The starting design was a nanobody modelled against a lasso peptide biosynthesis PqqD family chaperone from Desulfobacteraceae.

Target: MILDTKVTRSDEVLTSEVDGEVVMMSIDAGTYSGLDAIGSKIWELLEKPITVSEICDIMMSRYDVERDVCEKDVLSFLEDLASDNTIRIVDADR

Starting nanobody: QVQLQESGGGLVQAGGSLRLSCAASGSIIAGNPAGWYRQAPGKQREFVAISTDDSTNYAGSVKGRFTISRDNAKNTVYLQMNSLEPEDTAVYYCNVQRPGIIYWGQGTQVTVSA

This is the structural model for those sequences.
């Protein structure tokens, strides 16, 4: 996954919300995870297709974080979700 | 895919000891906070202990009796539980905190008989 990669939510994700934070269950893997406040905000952005770079731009506008740190943390988060099939990569049009 | 598997639970008499292990699939322990929580029947999950690379913290009810440790090379977190009491009876869960997401294991049962 690279900065130009476009991602969005998978259609088959079981989620609920507790106190503004998203809880996720993977039926296939039997795993249980929760998103913190930062992860839940990124999850909001994933409702529509969006690039990794665009996510970073939005997160840096809201939080005091260096670009390199933001990119590393966002990529780590998205790769975790992709490995759990909770997001999917959208084909690039360009 | 990240998976956490707890082991080491069981039945023990009051005053006894157990060592819990939490093995992670993949190299996710180093650099990430990892901790232990527990849930007794009919109660909410409560904090027990947390470890980072730099520090550890404990719930007041277990301080001095429980010790959290980590082995980053084995991708494993441990909870040494000494001087166990019936009130420590619960399902014990480990977690690992990564950027934006927290992973949970499925739990291991600890039962302390009087």
């Amino acid at each position: 996954m690279i900065l130009d990669t476009k991602v969005t939510r998978s259609d088959e994700v079981l989620t609920s919300e507790v106190d503004g934070e998203v809880v996720m269950m993977s039926i296939d893997a039997g795993t249980y995870s929760g998103l913190d406040a930062i992860g839940s905000k990124i999850w909001e952005l994933l409702e529509k297709p969006i690039t990794v770079s665009e996510i970073c731009d939005i997160m840096m506008s809201r939080y005091d974080v260096e670009r390199d740190v933001c990119e590393k943390d966002v990529l780590s988060f998205l790769e975790d979700l992709a490995s759990d099939n909770t997001i999917r990569i959208v084909d690039a049009d360009r | 895919q990240v998976q956490l598997q707890e082991s080491g639970g069981g039945l023990v008499q009051a005053g006894g000891s157990l060592r819990l292990s939490c093995a992670a699939s993949g190299s996710i322990i180093a650099g990430n906070p990892a901790g232990w929580y527990r849930q007794a029947p009919g109660k909410q999950r409560e904090f027990v202990a947390i470890s980072t690379d730099d520090s550890t913290n404990y719930a007041g009810s277990v301080k001095g009796r429980f010790t959290i440790s980590r082995d980053n090379a084995k991708n494993t977190v441990y909870l040494q539980m000494n001087s166990l009491e019936p009130e420590d009876t619960a399902v014990y869960y480990c977690n690992v905190q990564r950027p934006g997401i927290i992973y949970w294991g499925q739990g291991t049962q600890v039962t302390v008989s009087a």

Residues are numbered sequentially along each chain, not by an antibody scheme. The nanobody's CDR3 lay along a target strand, where binder G100, I102 and W104 formed backbone hydrogen bonds with target D36, G34 and Y32, respectively. Binder R98, P99, I101 and Y103 reached a neighboring target helix, and framework Q1 and Q106 touched target A29 and G30.

All structures were computed rather than measured, and each change in binding reflects how a structure prediction model scored the variant's interface. Every design was made from, and compared with, the best one so far, called the reference.

## Design 1: I101->F

Binder I101, in CDR3, rested against target S33, L35 and F77, between strand and helix. Replacing it with phenylalanine was expected to reduce affinity sharply, and the edit was dropped. The model could not place this variant reliably. A rigid ring may have been too bulky for the space.

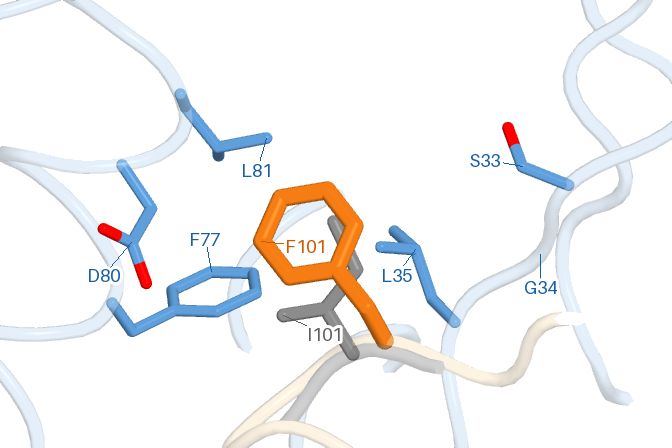
I101->F near target S33, L35 and F77, with the old side chain gray, the new one orange and target residues blue. Here and below, any dashes link polar atoms that lie close in one sampled model; only those that persist from model to model count as bonds in the text.

## Design 2: G100->F

Binder G100 contributed only a backbone hydrogen bond to target D36. The phenylalanine variant was superior by the score and became the reference. F100 kept that bond and packed against target I38, G39, I42, D73, V74 and F77, although binder Y103 lost contact with target D80. The ring probably filled a largely hydrophobic pocket between the helices that glycine had left empty.

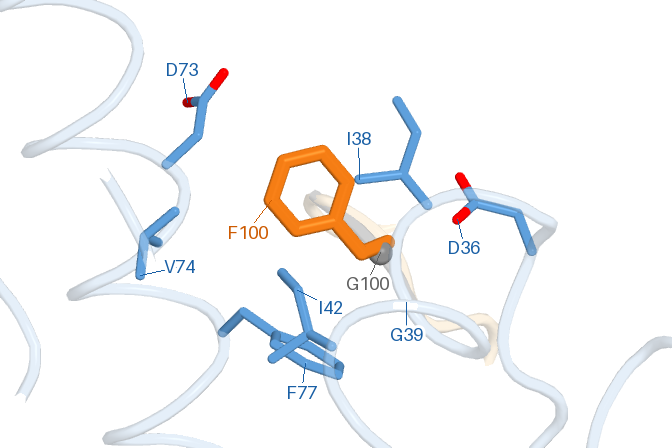
G100->F among target D36, I38, G39, I42, D73, V74 and F77.

## Design 3: I101->F

Phenylalanine again replaced the isoleucine touching target S33, L35 and F77, this time beside binder F100. The design was far inferior by the score and was discarded. Once more no dependable complex emerged, suggesting that filling the adjacent pocket did not make a ring acceptable here.

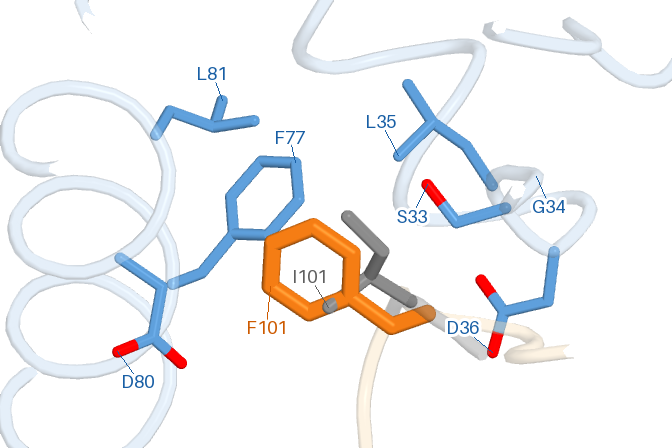
I101->F beside target S33, L35, D36 and F77.

## Design 4: R98->H + P99->M + F100->L

Binder R98 had formed a salt bridge with target D80 and a hydrogen bond with S76, P99 had touched target D73, and F100 had occupied the pocket. Together, these edits were expected to reduce affinity greatly, and none was kept. The binding position became uncertain. Losing arginine's charge or the aromatic ring could have mattered, but the effects could not be separated.

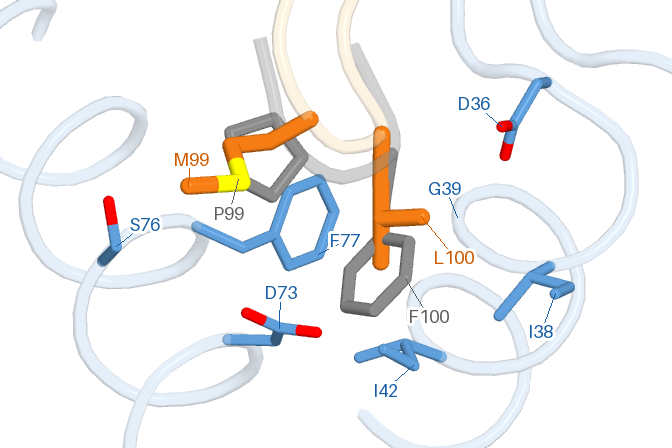
F100->L and P99->M near target I38, I42, D73, S76 and F77.

## Design 5: I102->T

Binder I102 paired with target G34 through its backbone. Threonine was expected to enhance affinity and was carried forward. T102 made the same hydrogen bond, so its contacts did not explain the gain. Possibly it retained the beta branching that suits a strand while exposing less hydrophobic surface.

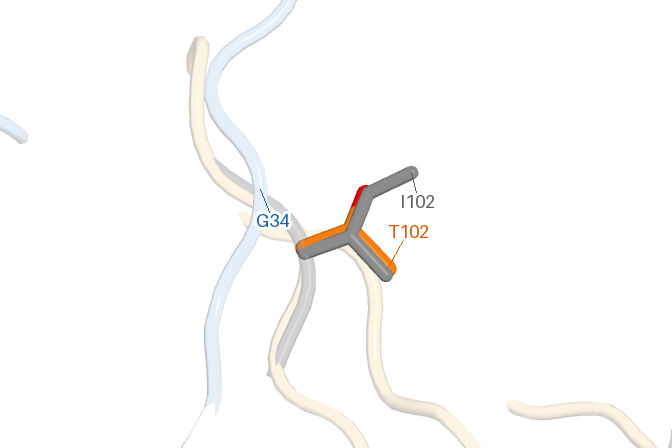
I102->T opposite target G34.

## Design 6: Q97->R

Binder Q97, in CDR3, had no persistent contact with the target. Arginine left the score about level, and the reference stood. R97 made no lasting contact either, while binder Y103 lost its packing against target D84. The added charge apparently found no partner.

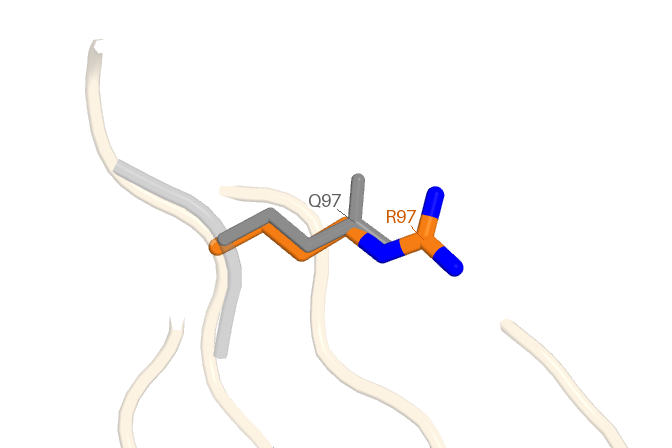
Q97->R, with no target residue close enough to be drawn.

## Design 7: I101->L

Leucine replaced the isoleucine lying against target S33, L35 and F77. Little change in affinity was expected, and I101 stayed. L101 touched target L35 and F77 but not S33, suggesting that an aliphatic side chain of this size sufficed if it reached the hydrophobic pair.

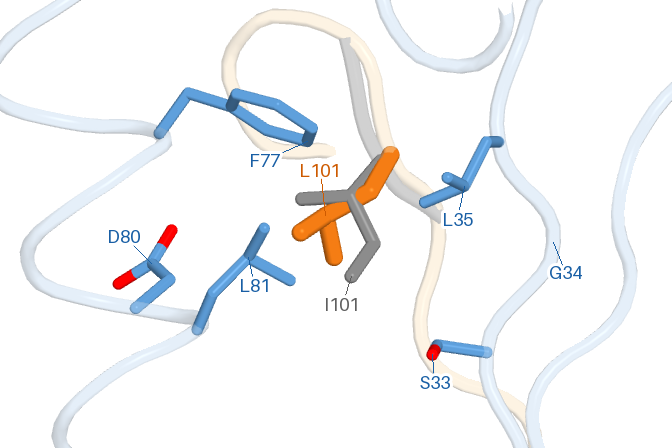
I101->L near target S33, L35, F77 and L81.

## Design 8: P99->Y

Binder P99 sat against target D73 on the helix. With tyrosine there, the design was markedly inferior by the score and was set aside. Y99 packed on target S76 and F77 instead. Binder Q1 and I101 gained contacts with target D84 and L81, respectively, but hydrogen bonds from binder V2 to target D84 and binder R98 to target S76 disappeared, as did F100's contact with target V74. The large ring may have shifted the loop along the helix.

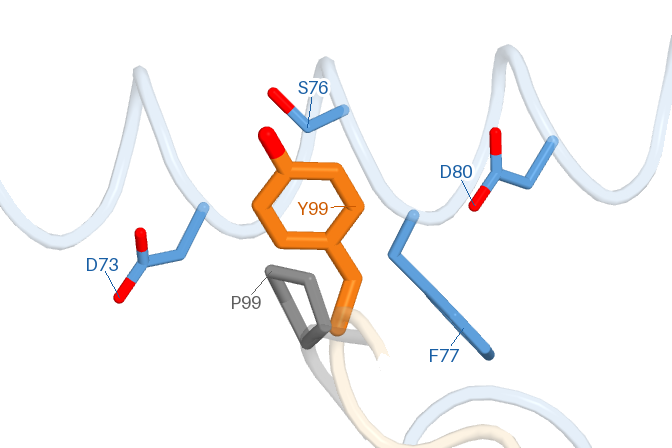
P99->Y beside target D73, S76, F77 and D80.

## Design 9: Y103->D

In the reference, binder Y103 packed against target S33 and D84 and hydrogen-bonded to D84. Aspartate was expected to reduce affinity severely and was not adopted. D103 made only a hydrogen bond to target S33, and binder V2 and R98 lost their bonds to target D84 and S76. The edit removed ring packing and probably introduced repulsion from target D80 and D84.

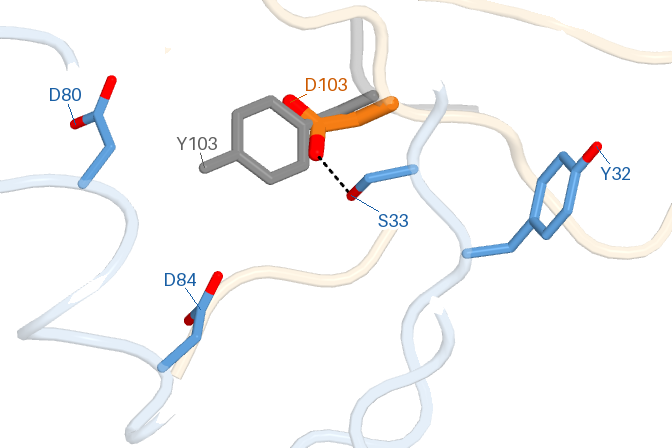
Y103->D near target Y32, S33, D80 and D84.

## Design 10: T102->L

Binder T102 held the backbone pairing with target G34. Leucine proved inferior by the score, so threonine remained. The pairing survived, and binder R45 gained a hydrogen bond to target Y32, but Y103 stopped packing on target D84. Since threonine had also outscored isoleucine, this position seemed to prefer a smaller, more polar residue.

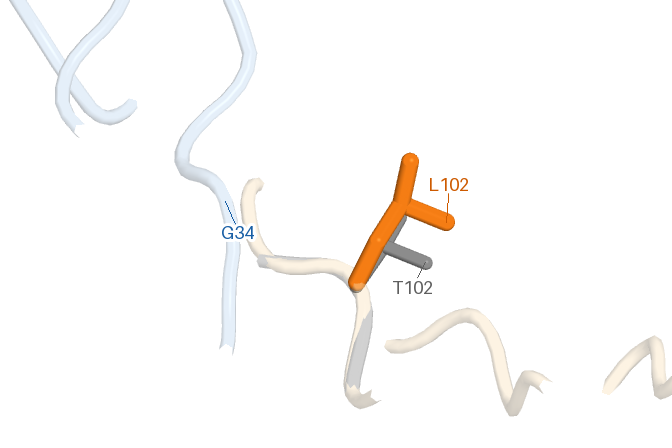
T102->L opposite target G34.

## Design 11: F100->P

Binder F100 filled the pocket around target I38, I42 and F77 and bonded to the backbone of target D36. A steep reduction in affinity was expected with proline, which was rejected. No reliable arrangement of the two proteins was found. Proline cannot fill a deep pocket, lacks an amide hydrogen and restricts the backbone, so it probably disrupted both roles.

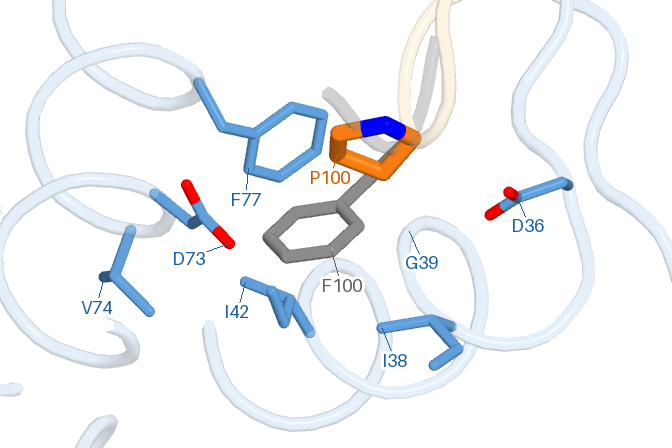
F100->P near target D36, I38, I42, V74 and F77.

## Design 12: P99->R

Arginine replaced the proline touching target D73. This design was much inferior by the score, leaving the reference unchanged. R99 hydrogen-bonded to target S76 and packed on S76 and F77, without forming a salt bridge to D73. The surrounding gains and losses matched those of Y99, including binder F100's separation from target V74. Two chemically different large residues thus behaved alike, pointing to size as the likely problem.

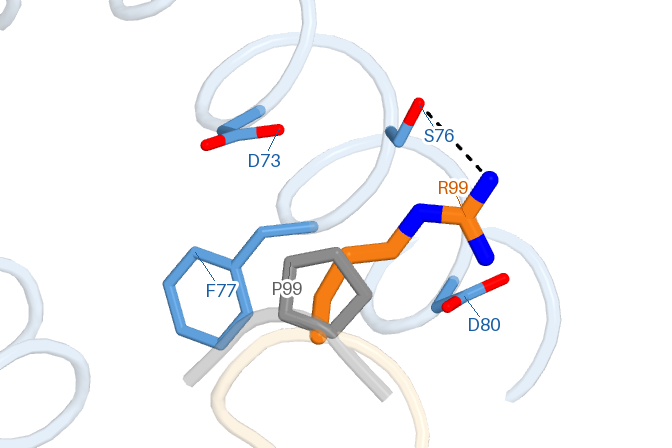
P99->R beside target D73, S76, F77 and D80.

## Design 13: Y103->F

This edit removed the hydroxyl from binder Y103, which touched target S33 and hydrogen-bonded to D84. Affinity was expected to remain about the same, and tyrosine was retained. F103 packed against target S33 and D80, and binder R98 also gained packing on D80. The ring therefore appeared to matter more than its hydrogen bond.

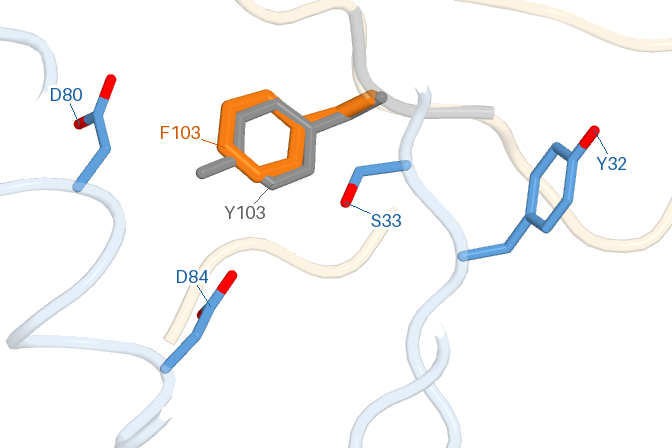
Y103->F near target S33, D80 and D84.

## Design 14: I28->V + G31->D + P99->I

Binder I28 and G31, in CDR1, had no sustained target contacts, while P99 touched target D73. The combination was expected to enhance affinity, and all three edits entered the reference. V28 and D31 likewise stayed clear of the target, and I99 kept the D73 contact. Binder R98 gained packing on target D80 but lost its bond to S76, and binder V2 lost its bond to target D84. Isoleucine may have been compact enough to fit where tyrosine and arginine had not, but no single edit could be credited.

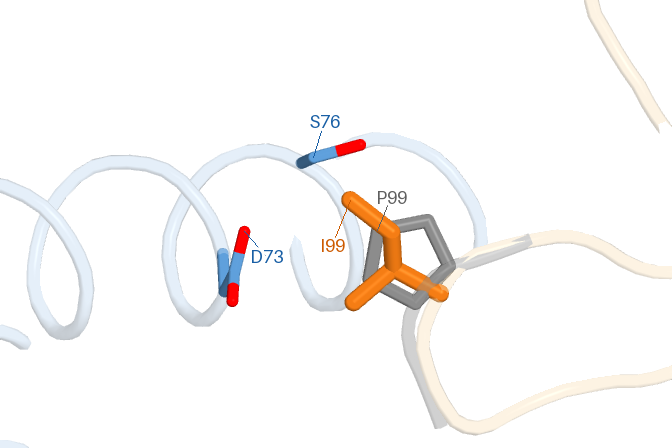
P99->I beside target D73 and S76.

## Design 15: Y103->T

Threonine replaced the tyrosine lying against target S33 and D84. The result was inferior by the score and was not kept. T103 only hydrogen-bonded to target S33. Binder R98 switched its salt bridge from target D80 to D84, Q1 exchanged a hydrogen bond with target S83 for one with S26, and V2 gained one with target T31. These polar contacts apparently could not make up for the missing ring.

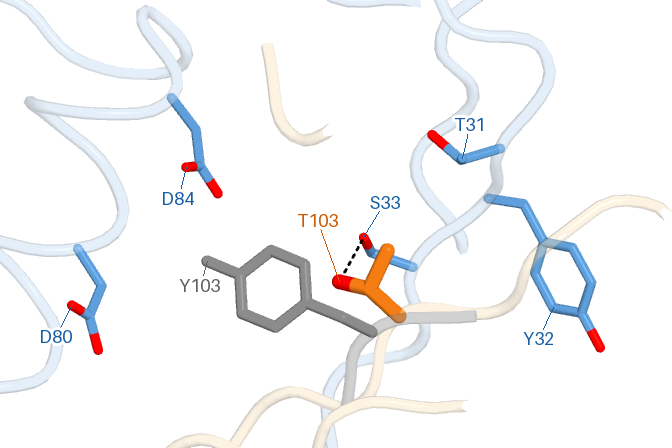
Y103->T near target T31, S33, D80 and D84.

## Design 16: I99->V + F100->I + I101->M

Binder I99 touched target D73, F100 filled the pocket, and I101 lay against target S33, L35 and F77. Although all three positions stayed hydrophobic, the edits were expected to reduce affinity substantially and were discarded. The model gave no trustworthy placement. Loss of the ring at 100 was a plausible cause, but the other edits could also have contributed.

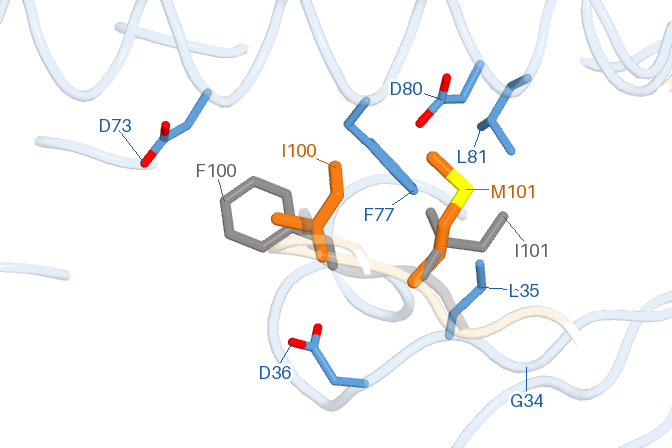
F100->I and I101->M, laid onto the reference's pose, near target L35, D36, D73, F77 and L81.

## Design 17: F100->W

Binder F100 packed against target D36, I38, G39, I42, D73 and F77. Tryptophan scored comparably, so phenylalanine stayed. W100 preserved the backbone bond to target D36 and reached V74 but no longer touched G39. The pocket seemed to accommodate a larger aromatic group without rewarding it.

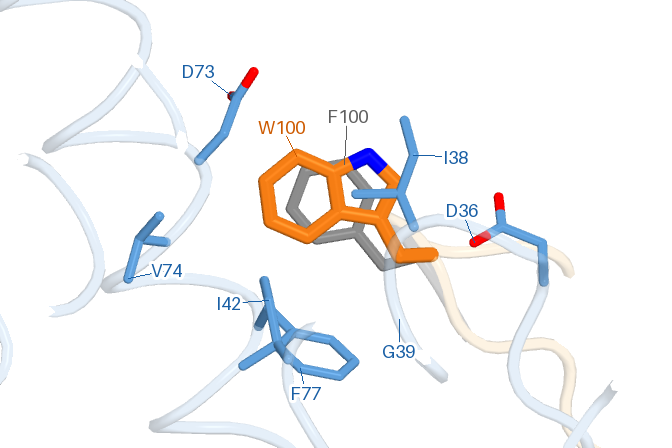
W100 from the edit F100->W among target D36, I38, G39, I42, V74 and F77.

## Design 18: I101->T

Threonine replaced binder I101 against target S33, L35 and F77. A large reduction in affinity was expected, and isoleucine was retained. T101 touched only target L35. Binder Q1 lost its bond to target S83, while Y103 and W104 lost packing on target D84 and Y32, respectively. Threonine was probably too short and polar to bridge strand and helix.

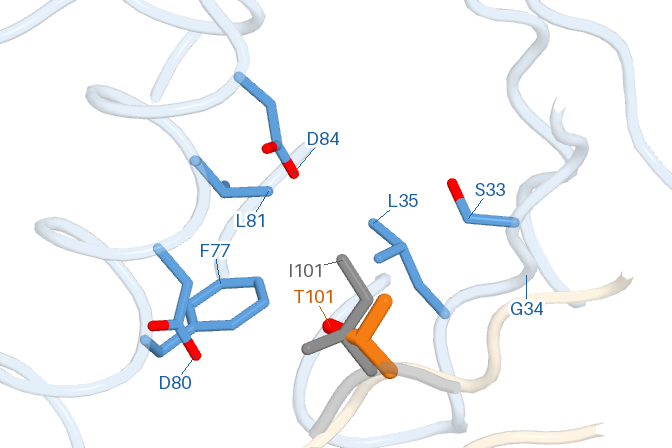
I101->T near target S33, L35, F77 and L81.

## What the predictions favored

Design 14 was the best overall, carrying I28->V + G31->D + P99->I + G100->F + I102->T. It was far superior to the starting design by the score, and its interface was modelled with confidence.

Final nanobody: QVQLQESGGGLVQAGGSLRLSCAASGSVIADNPAGWYRQAPGKQREFVAISTDDSTNYAGSVKGRFTISRDNAKNTVYLQMNSLEPEDTAVYYCNVQRIFITYWGQGTQVTVSA

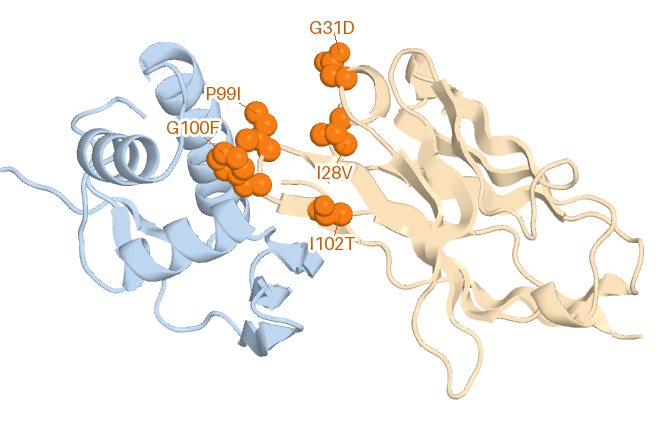
The final complex, with the target pale blue, the binder pale orange and side chains that differ from the start as orange spheres.

The predictions favored a CDR3 that paired its backbone with target Y32, G34 and D36 while packing side chains against the adjacent helices. Binder position 100 did best with phenylalanine or tryptophan in the pocket around target I38, I42 and F77. Position 101 needed isoleucine or leucine against target L35 and F77, and position 103 needed an aromatic ring over target S33. Threonine suited position 102, and compact proline or isoleucine suited position 99 beside target D73. Binder R98 formed a salt bridge with target D80 in the final design, although its contribution was never tested alone.

The predictions argued against tyrosine or arginine at binder position 99, proline at 100, a bulky ring or a small polar residue at 101, large aliphatic residues at 102, and loss of the ring at 103, especially to an acidic residue beside target D80 and D84.